Engineer: The target is the TnpV protein from Actinomycetota: MNRYAQLAMTHWQRWAPSRVRALYDPVAFFTDLGEQVQAQVSDLARLLAGPDPARETYSQKVARLQTATRTAEEVVMAQLVWTPAPELTLAEAREEWEQTRPSDEALISWAERIQDCPDLMGSTAELEDKAKTWAVTPEFLTSLVAAPIPRKFVAENQATMAEAATLRFLREVR

The starting design is an 81-residue minibinder: SAYDKLSEKSREYLRELRETLRRDPQKYVRAAISFLMRLLEDKSISPEEKRAAFEVLGQIFEDNGMGREAALYKKVARMVQ

Backbone model:
Amino acid sequence: MNRYAQLAMTHWQRWAPSRVRALYDPVAFFTDLGEQVQAQVSDLARLLAGPDPARETYSQKVARLQTATRTAEEVVMAQLVWTPAPELTLAEAREEWEQTRPSDEALISWAERIQDCPDLMGSTAELEDKAKTWAVTPEFLTSLVAAPIPRKFVAENQATMAEAATLRFLREVR
Amino acid sequence: SAYDKLSEKSREYLRELRETLRRDPQKYVRAAISFLMRLLEDKSISPEEKRAAFEVLGQIFEDNGMGREAALYKKVARMVQ
């Protein structure tokens, strides 16, 4: 499977996973697509490069051929690989994830339970695992539990919560 | 205009592409590569007509909200010798 096949498969799995699942033989499909892209890039690059200019130096020829190849790649990839409309845009995928993700309320409720029963806090390792899950620091969780009103603490730290939500979303769509 | 510089053969093909885009944008994208390749290979078409055709193709993409593709075809037009 060539480089173009790998790029196409990664892109389609991320942005059009239902199209990938519908394929009879995904490996064969992406292998074929990658070979088609490579052939069209080679043909288009040759056509864009044109004949050698008179008195062209070696360095000038290398630069001209590289520009032709890069432009051909942009055109062919835009037309054959990036063309499947994403099943959702990145913004639409973020919005759908926001509607289905664990809310900040779940973290607030957790902190309130720990305030009621400190023994539920668990080990340092469990705290670190929870921090990883929520994409915050263990120190942030400790501050949240220590806050007089956890709901108010979260409201006052919306920038941290928004950054954490973005990191969690990016983990899901990588 | 760039359209007025085109032979009737090129105009007819671009008319077909424009109609295809209106009906089914996904099909237009694939057909545009074939048009690009055939135009570049055709030695009977002057570099000036080739550049005009790519400018028209870029404008068709622009009119359909496809600004990235429009920019690519304008870049291609500048590369035509």
């Amino acid at each position: 499977m060539n480089r173009y096949a790998q790029l196409a498969m990664t892109h389609w799995q991320r942005w059009a996973p239902s199209r990938v699942r519908a394929l009879y033989d995904p490996v064969a499909f992406f292998t074929d697509l990658g070979e088609q892209v490579q052939a069209q890039v080679s043909d288009l690059a040759r056509l864009l490069a044109g004949p050698d200019p008179a008195r062209e130096t070696y360095s000038q020829k290398v630069a001209r051929l590289q520009t032709a190849t890069r432009t051909a790649e942009e055109v062919v990839m835009a037309q054959l690989v990036w063309t499947p409309a994403p099943e959702l845009t990145l913004a639409e995928a973020r919005e759908e994830w926001e509607q289905t993700r664990p809310s900040d309320e779940a973290l607030i409720s957790w902190a309130e339970r720990i305030q009621d029963c400190p023994d539920l806090m668990g080990s340092t390792a469990e705290l670190e695992d929870k921090a990883k899950t929520w994409a915050v620091t263990p120190e942030f969780l400790t501050s949240l539990v220590a806050a007089p009103i956890p709901r108010k603490f979260v409201a006052e730290n919306q920038a941290t919560m928004a950054e954490a939500a973005t990191l969690r979303f990016l983990r899901e769509v990588r | 205009s760039a359209y007025d510089k085109l032979s009737e053969k090129s105009r007819e093909y671009l008319r077909e592409l424009r109609e295809t885009l209106r009906r089914d944008p996904q099909k237009y994208v694939r057909a545009a590569i074939s048009f690009l390749m055939r135009l570049l290979e055709d030695k009977s078409i002057s570099p000036e007509e080739k550049r005009a055709a790519f400018e028209v193709l870029g404008q068709i993409f622009e009119d359909n909200g496809m600004g990235r593709e429009a920019a690519l075809y304008k870049k291609v037009a500048r590369m035509v010798q």

How does it sit?

Analyst: Binder helix 2 lays Val29, Ile33, Leu36, Met37, Leu40 and Glu41 against a target surface that includes Leu44, Leu47, Gln79 and Leu80. From helix 4, Leu72, Lys75, Val76 and Met79 meet the target around Leu48, Thr71, Glu74 and Val75. All structures and outcomes here are model predictions, untested by experiment. Each mutant is compared with the template, the leading design at that point.

Engineer: Binder Val29, in helix 2, rests against target Gln79 and Thr83. Does V29G favour or disfavour binding?

Analyst: It favours predicted binding and joins the template. Glycine only grazes Gln79, but binder Ile33 gains target Val76, and binder Tyr73 hydrogen-bonds to Gln79. Removing the side chain may let these neighbours settle closer.

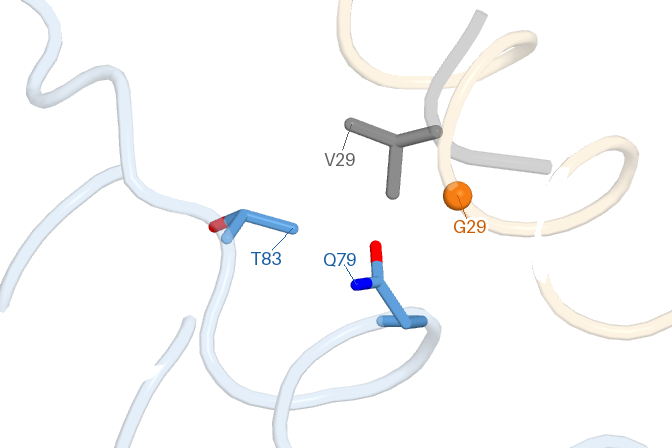
V29G beside target Gln79 and Thr83, with the old side chain gray, the new orange and target residues blue. These views use one predicted model apiece and draw its polar contacts as dashes; the text counts only contacts that most of the models share.

Engineer: Ile33 touches target Val76, Gln79 and Leu80, while Met37 touches target Gln40, Asp43, Leu44 and Leu47. Do I33N and M37Y together undermine the template?

Analyst: Yes, predicted binding falls sharply, and the binder cannot be placed reliably. Polar asparagine or bulky tyrosine could each disturb this largely hydrophobic patch.

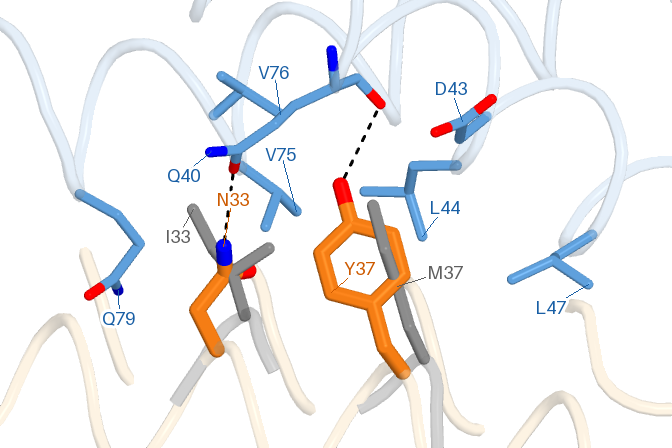
I33N and M37Y with target Gln40, Leu44, Val76 and Gln79.

Engineer: Glu69, in helix 4, just brushes target Ala78 and Gln79. Would E69Q leave binding unaffected?

Analyst: No, predicted binding rises, so it is kept. Glutamine brushes the same residues, leaving the gain unexplained by contacts. Shedding a negative charge near an acidic target surface might help.

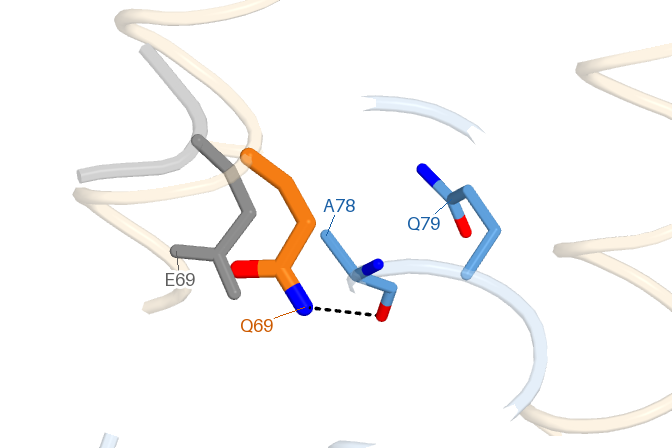
E69Q with target Ala78 and Gln79.

Engineer: Ile33 now also reaches target Gln40. What is your verdict on I33S?

Analyst: Very unfavourable for modelled binding. Serine hydrogen-bonds to Gln40 and still touches Gln79, but loses Val76 and Leu80, while binder Met37 loses Gln40. The hydrogen bond probably cannot repay the lost hydrophobic packing.

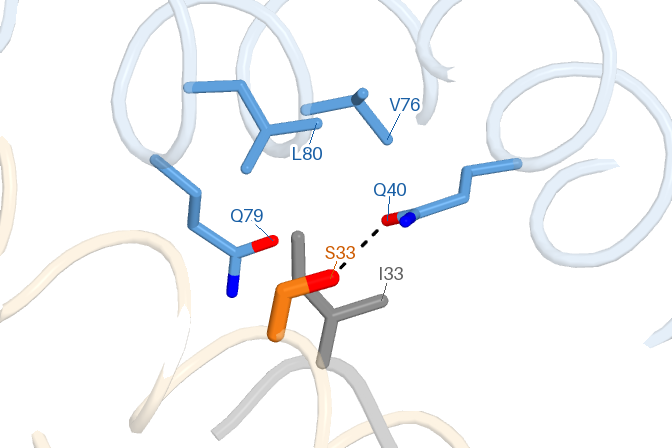
I33S with target Gln40, Val76, Gln79 and Leu80.

Engineer: Glu41 lies against target Leu47. Lys75 touches target Thr71 and forms a salt bridge with Glu74. Is binding better after E41D with K75Y?

Analyst: It is predicted to be much worse. Aspartate keeps Leu47 and tyrosine keeps Thr71, but the salt bridge goes, and binder Met79 loses target Leu48. Those losses may matter, though neither replacement is isolated.

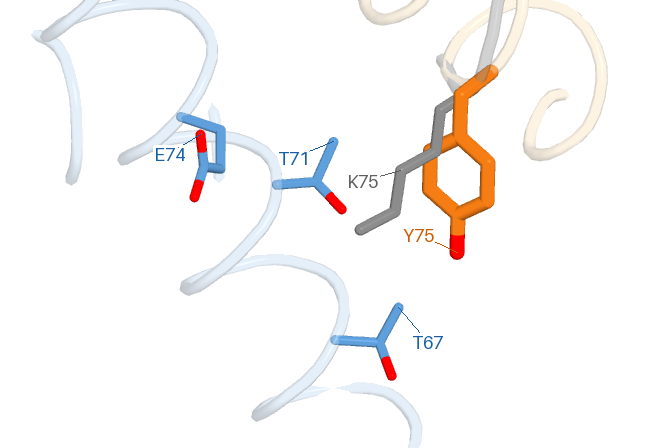
K75Y with target Thr67, Thr71 and Glu74.

Engineer: Tyr73, in helix 4, leans on target Gln79 and hydrogen-bonds to it. How would you describe the impact of Y73F?

Analyst: Negative, the prediction says. Phenylalanine has no lasting contact with the target. It lacks only the hydroxyl, which suggests that group holds the ring against Gln79.

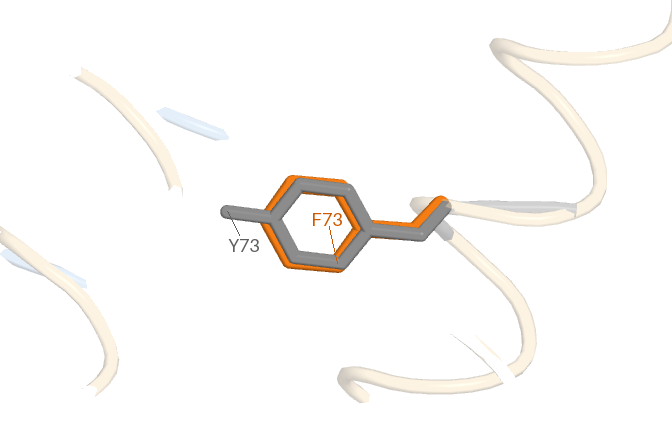
Y73F, with the old binder laid onto the new pose and no target residue close enough to draw.

Engineer: Leu72 touches target Glu74 and Val75, near Lys75's salt bridge. Does L72Y with K75R favour or disfavour binding?

Analyst: It strongly disfavours predicted binding, and no dependable arrangement emerges. Arginine preserves the charge, but both side chains grow, so crowding at either position is plausible.

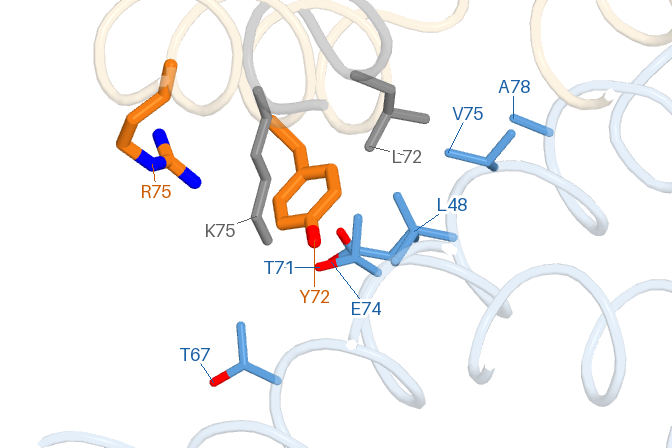
L72Y and K75R laid onto the earlier pose, with target Thr71, Glu74 and Val75.

Engineer: Does K75W alone undermine what Lys75 does at target Thr71 and Glu74?

Analyst: Yes, expected binding drops steeply, and the binder's placement becomes uncertain. Every substitute tried here is bulkier than lysine, so the site may need a slim, flexible chain.

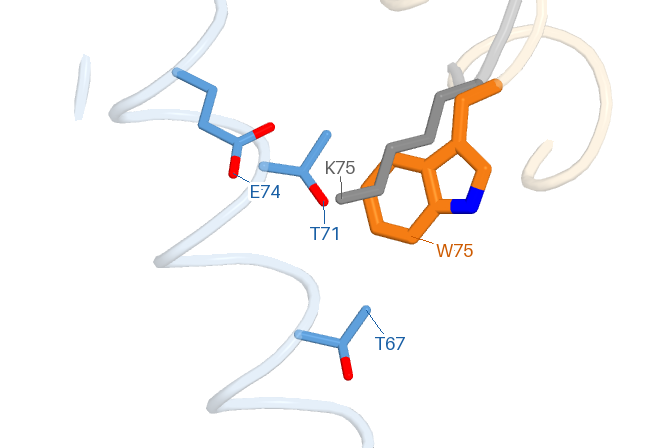
K75W with target Thr67, Thr71 and Glu74.

Engineer: Met79, in helix 4, spans target Leu48 and Thr71. Would M79V leave binding unaffected?

Analyst: No, computed binding drops a long way. Valine touches target Thr67 and Thr71 but misses Leu48, and binder Lys75 loses Thr71. A short, branched side chain probably lacks the reach.

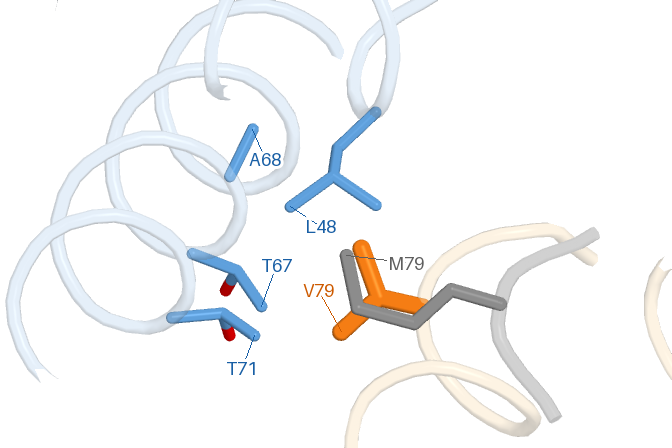
M79V with target Leu48, Thr67 and Thr71.

Engineer: Phe61, in helix 3, touches target Gln79. Your verdict on F61Y?

Analyst: Highly unfavourable in the prediction, with no trustworthy bound structure. The added hydroxyl may be crowded or buried without a partner, but there are no contacts to confirm that.

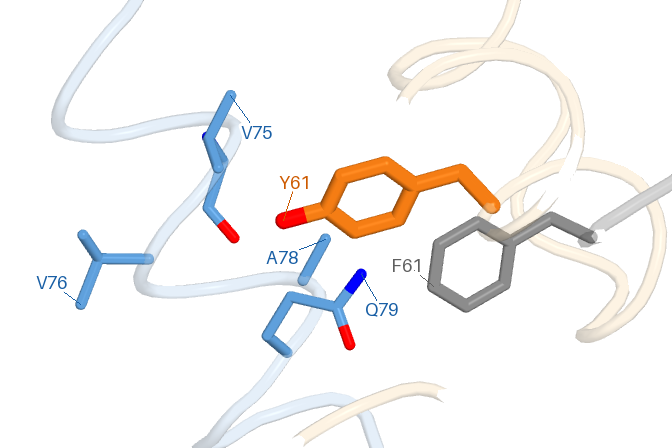
F61Y laid onto the earlier pose, with target Val75, Val76, Ala78 and Gln79.

Engineer: Back to Tyr73 and its hydrogen bond to target Gln79. Is binding better after Y73T?

Analyst: No, predicted binding is far worse, and the docking is unresolved. Threonine has a hydroxyl but is probably too short to deliver it. Taken with Y73F, this suggests both ring and hydroxyl matter.

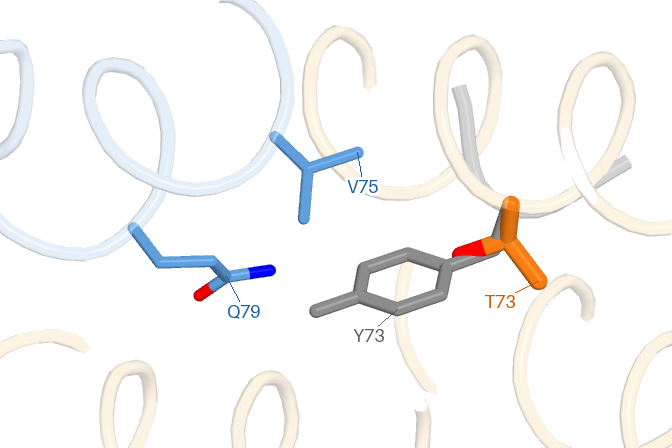
Y73T laid onto the earlier pose, with target Val75 and Gln79.

Engineer: Arg30, in helix 2, hydrogen-bonds to target Gln36 and touches Leu80. Ile33 contacts target Gln40, Val76, Gln79 and Leu80. What impact does R30Y with I33T have?

Analyst: Strongly negative, by prediction. Tyrosine keeps Leu80 without the hydrogen bond, and threonine only skims Gln40 and Gln79. The lost packing resembles I33S, though either replacement could contribute.

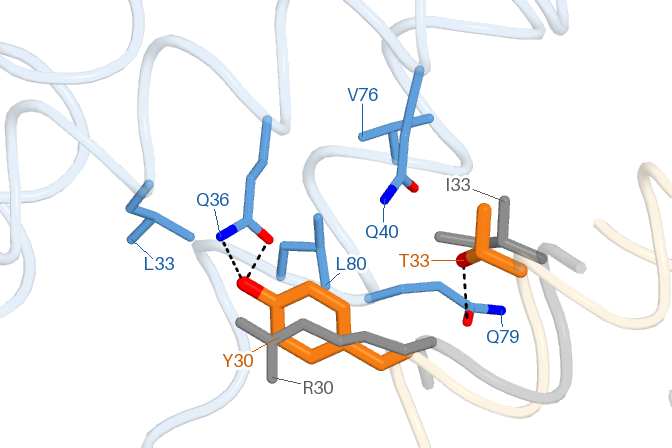
R30Y and I33T with target Gln36, Gln40, Gln79 and Leu80.

Engineer: Leu40, in helix 2, nestles against target Leu47 and Leu48. Does L40E favour or disfavour binding?

Analyst: It heavily disfavours modelled binding, leaving no credible fit. Burying a carboxylate against leucines would cost it its water without supplying a partner, which is the likely problem.

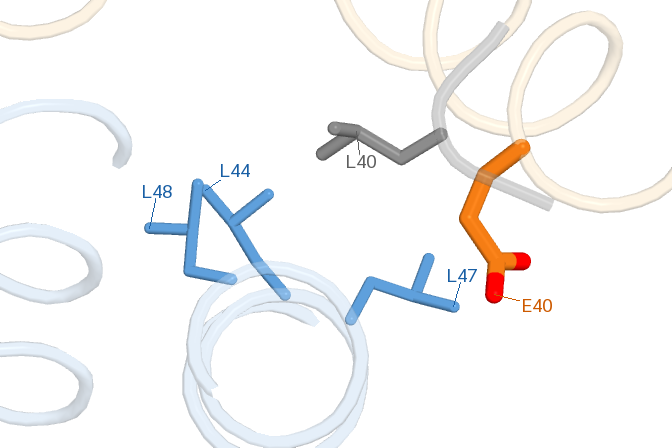
L40E laid onto the earlier pose, with target Leu44, Leu47 and Leu48.

Engineer: Arg68, in helix 4, makes no consistent target contact. Does R68F undermine the template?

Analyst: No, predicted binding keeps pace, and the template stays unchanged. Phenylalanine picks up target Ala78, perhaps too small a contact to matter.

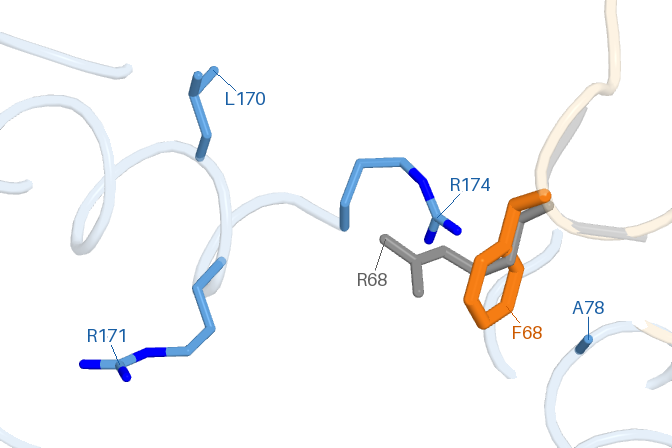
R68F with target Ala78, Leu170, Arg171 and Arg174.

Engineer: Gln26, in helix 2, touches and hydrogen-bonds to target Thr83. Ile33 still meets target Gln40, Val76, Gln79 and Leu80. Would Q26E with I33L leave binding unaffected?

Analyst: No, predicted binding rises, and both enter the template. Glutamate stays against Thr83 and trades the hydrogen bond for a salt bridge with target Arg19. Leucine keeps only Val76 and Gln79, and binder Met37 loses Gln40. The charge pair may help while leucine preserves hydrophobic packing, but their shares cannot be separated.

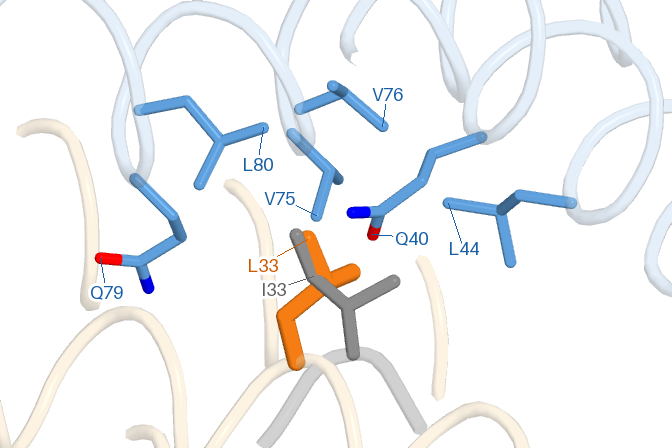
I33L with target Gln40, Val76, Gln79 and Leu80.

Engineer: Binder Leu33 now sits against target Val76 and Gln79. What verdict does L33W get?

Analyst: Very unfavourable; expected binding plunges and the complex is poorly defined. Tryptophan is probably too large for a site that seems to suit a medium aliphatic side chain.

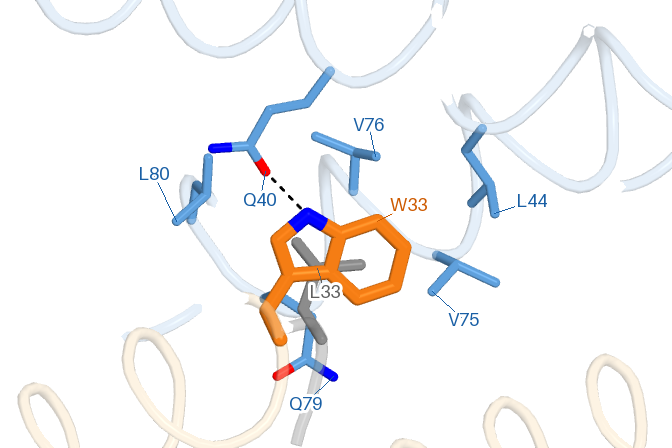
L33W with target Gln40, Leu44, Val76 and Gln79.

Engineer: Lys27, in helix 2, has no stable contact with the target. Is binding better after K27E?

Analyst: Not better; predicted binding is about the same, so the template stands. Glutamate makes no stable contact either. Binder Arg30 loses its hydrogen bond to target Gln36, and binder Leu36 loses target Leu44, without evident cost.

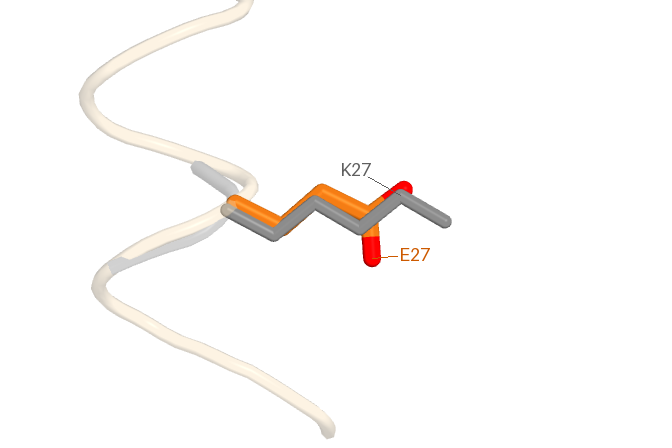
K27E, with no target residue close enough to draw.

Engineer: Which design comes out best?

Analyst: The one carrying Q26E, V29G, I33L and E69Q, predicted to bind far better than the start, with a confidently modelled interface: SAYDKLSEKSREYLRELRETLRRDPEKYGRAALSFLMRLLEDKSISPEEKRAAFEVLGQIFEDNGMGRQAALYKKVARMVQ

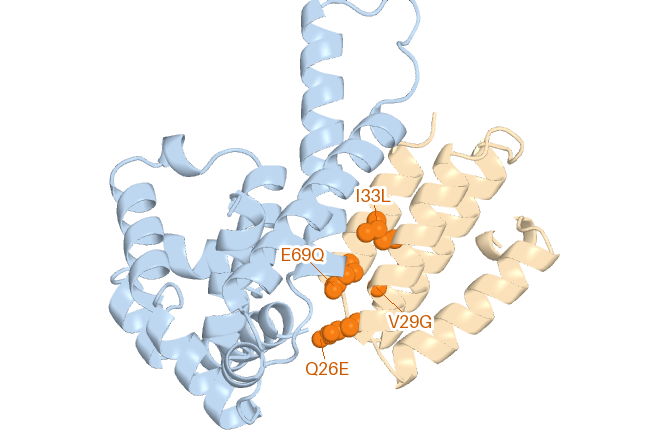
The final complex, target pale blue and binder pale orange, with side chains that differ from the start as orange spheres.

Engineer: What does this target want from a binder?

Analyst: The predictions favour a close-fitting hydrophobic centre. That means leucine or isoleucine at binder position 33 against target Val76, Leu40 against target Leu47, and long Met79 reaching target Leu48. Binder Leu36, Met37, Leu72 and Val76 complete the packing.

Around it, they favour Tyr73 hydrogen-bonding to target Gln79, phenylalanine at 61, and slender Lys75, which hydrogen-bonds to target Thr71 in the final design. They also prefer glycine at 29 and glutamine at 69. Binder Glu26 pairs with target Arg19, though its benefit appears only alongside I33L. Positions 27 and 68 tolerate the replacements tried.

They argue against small polar residues or tryptophan at 33, an acid at 40, shortening 73 or 79, extra bulk at 75, and removing the hydroxyl at 73 or adding one at 61.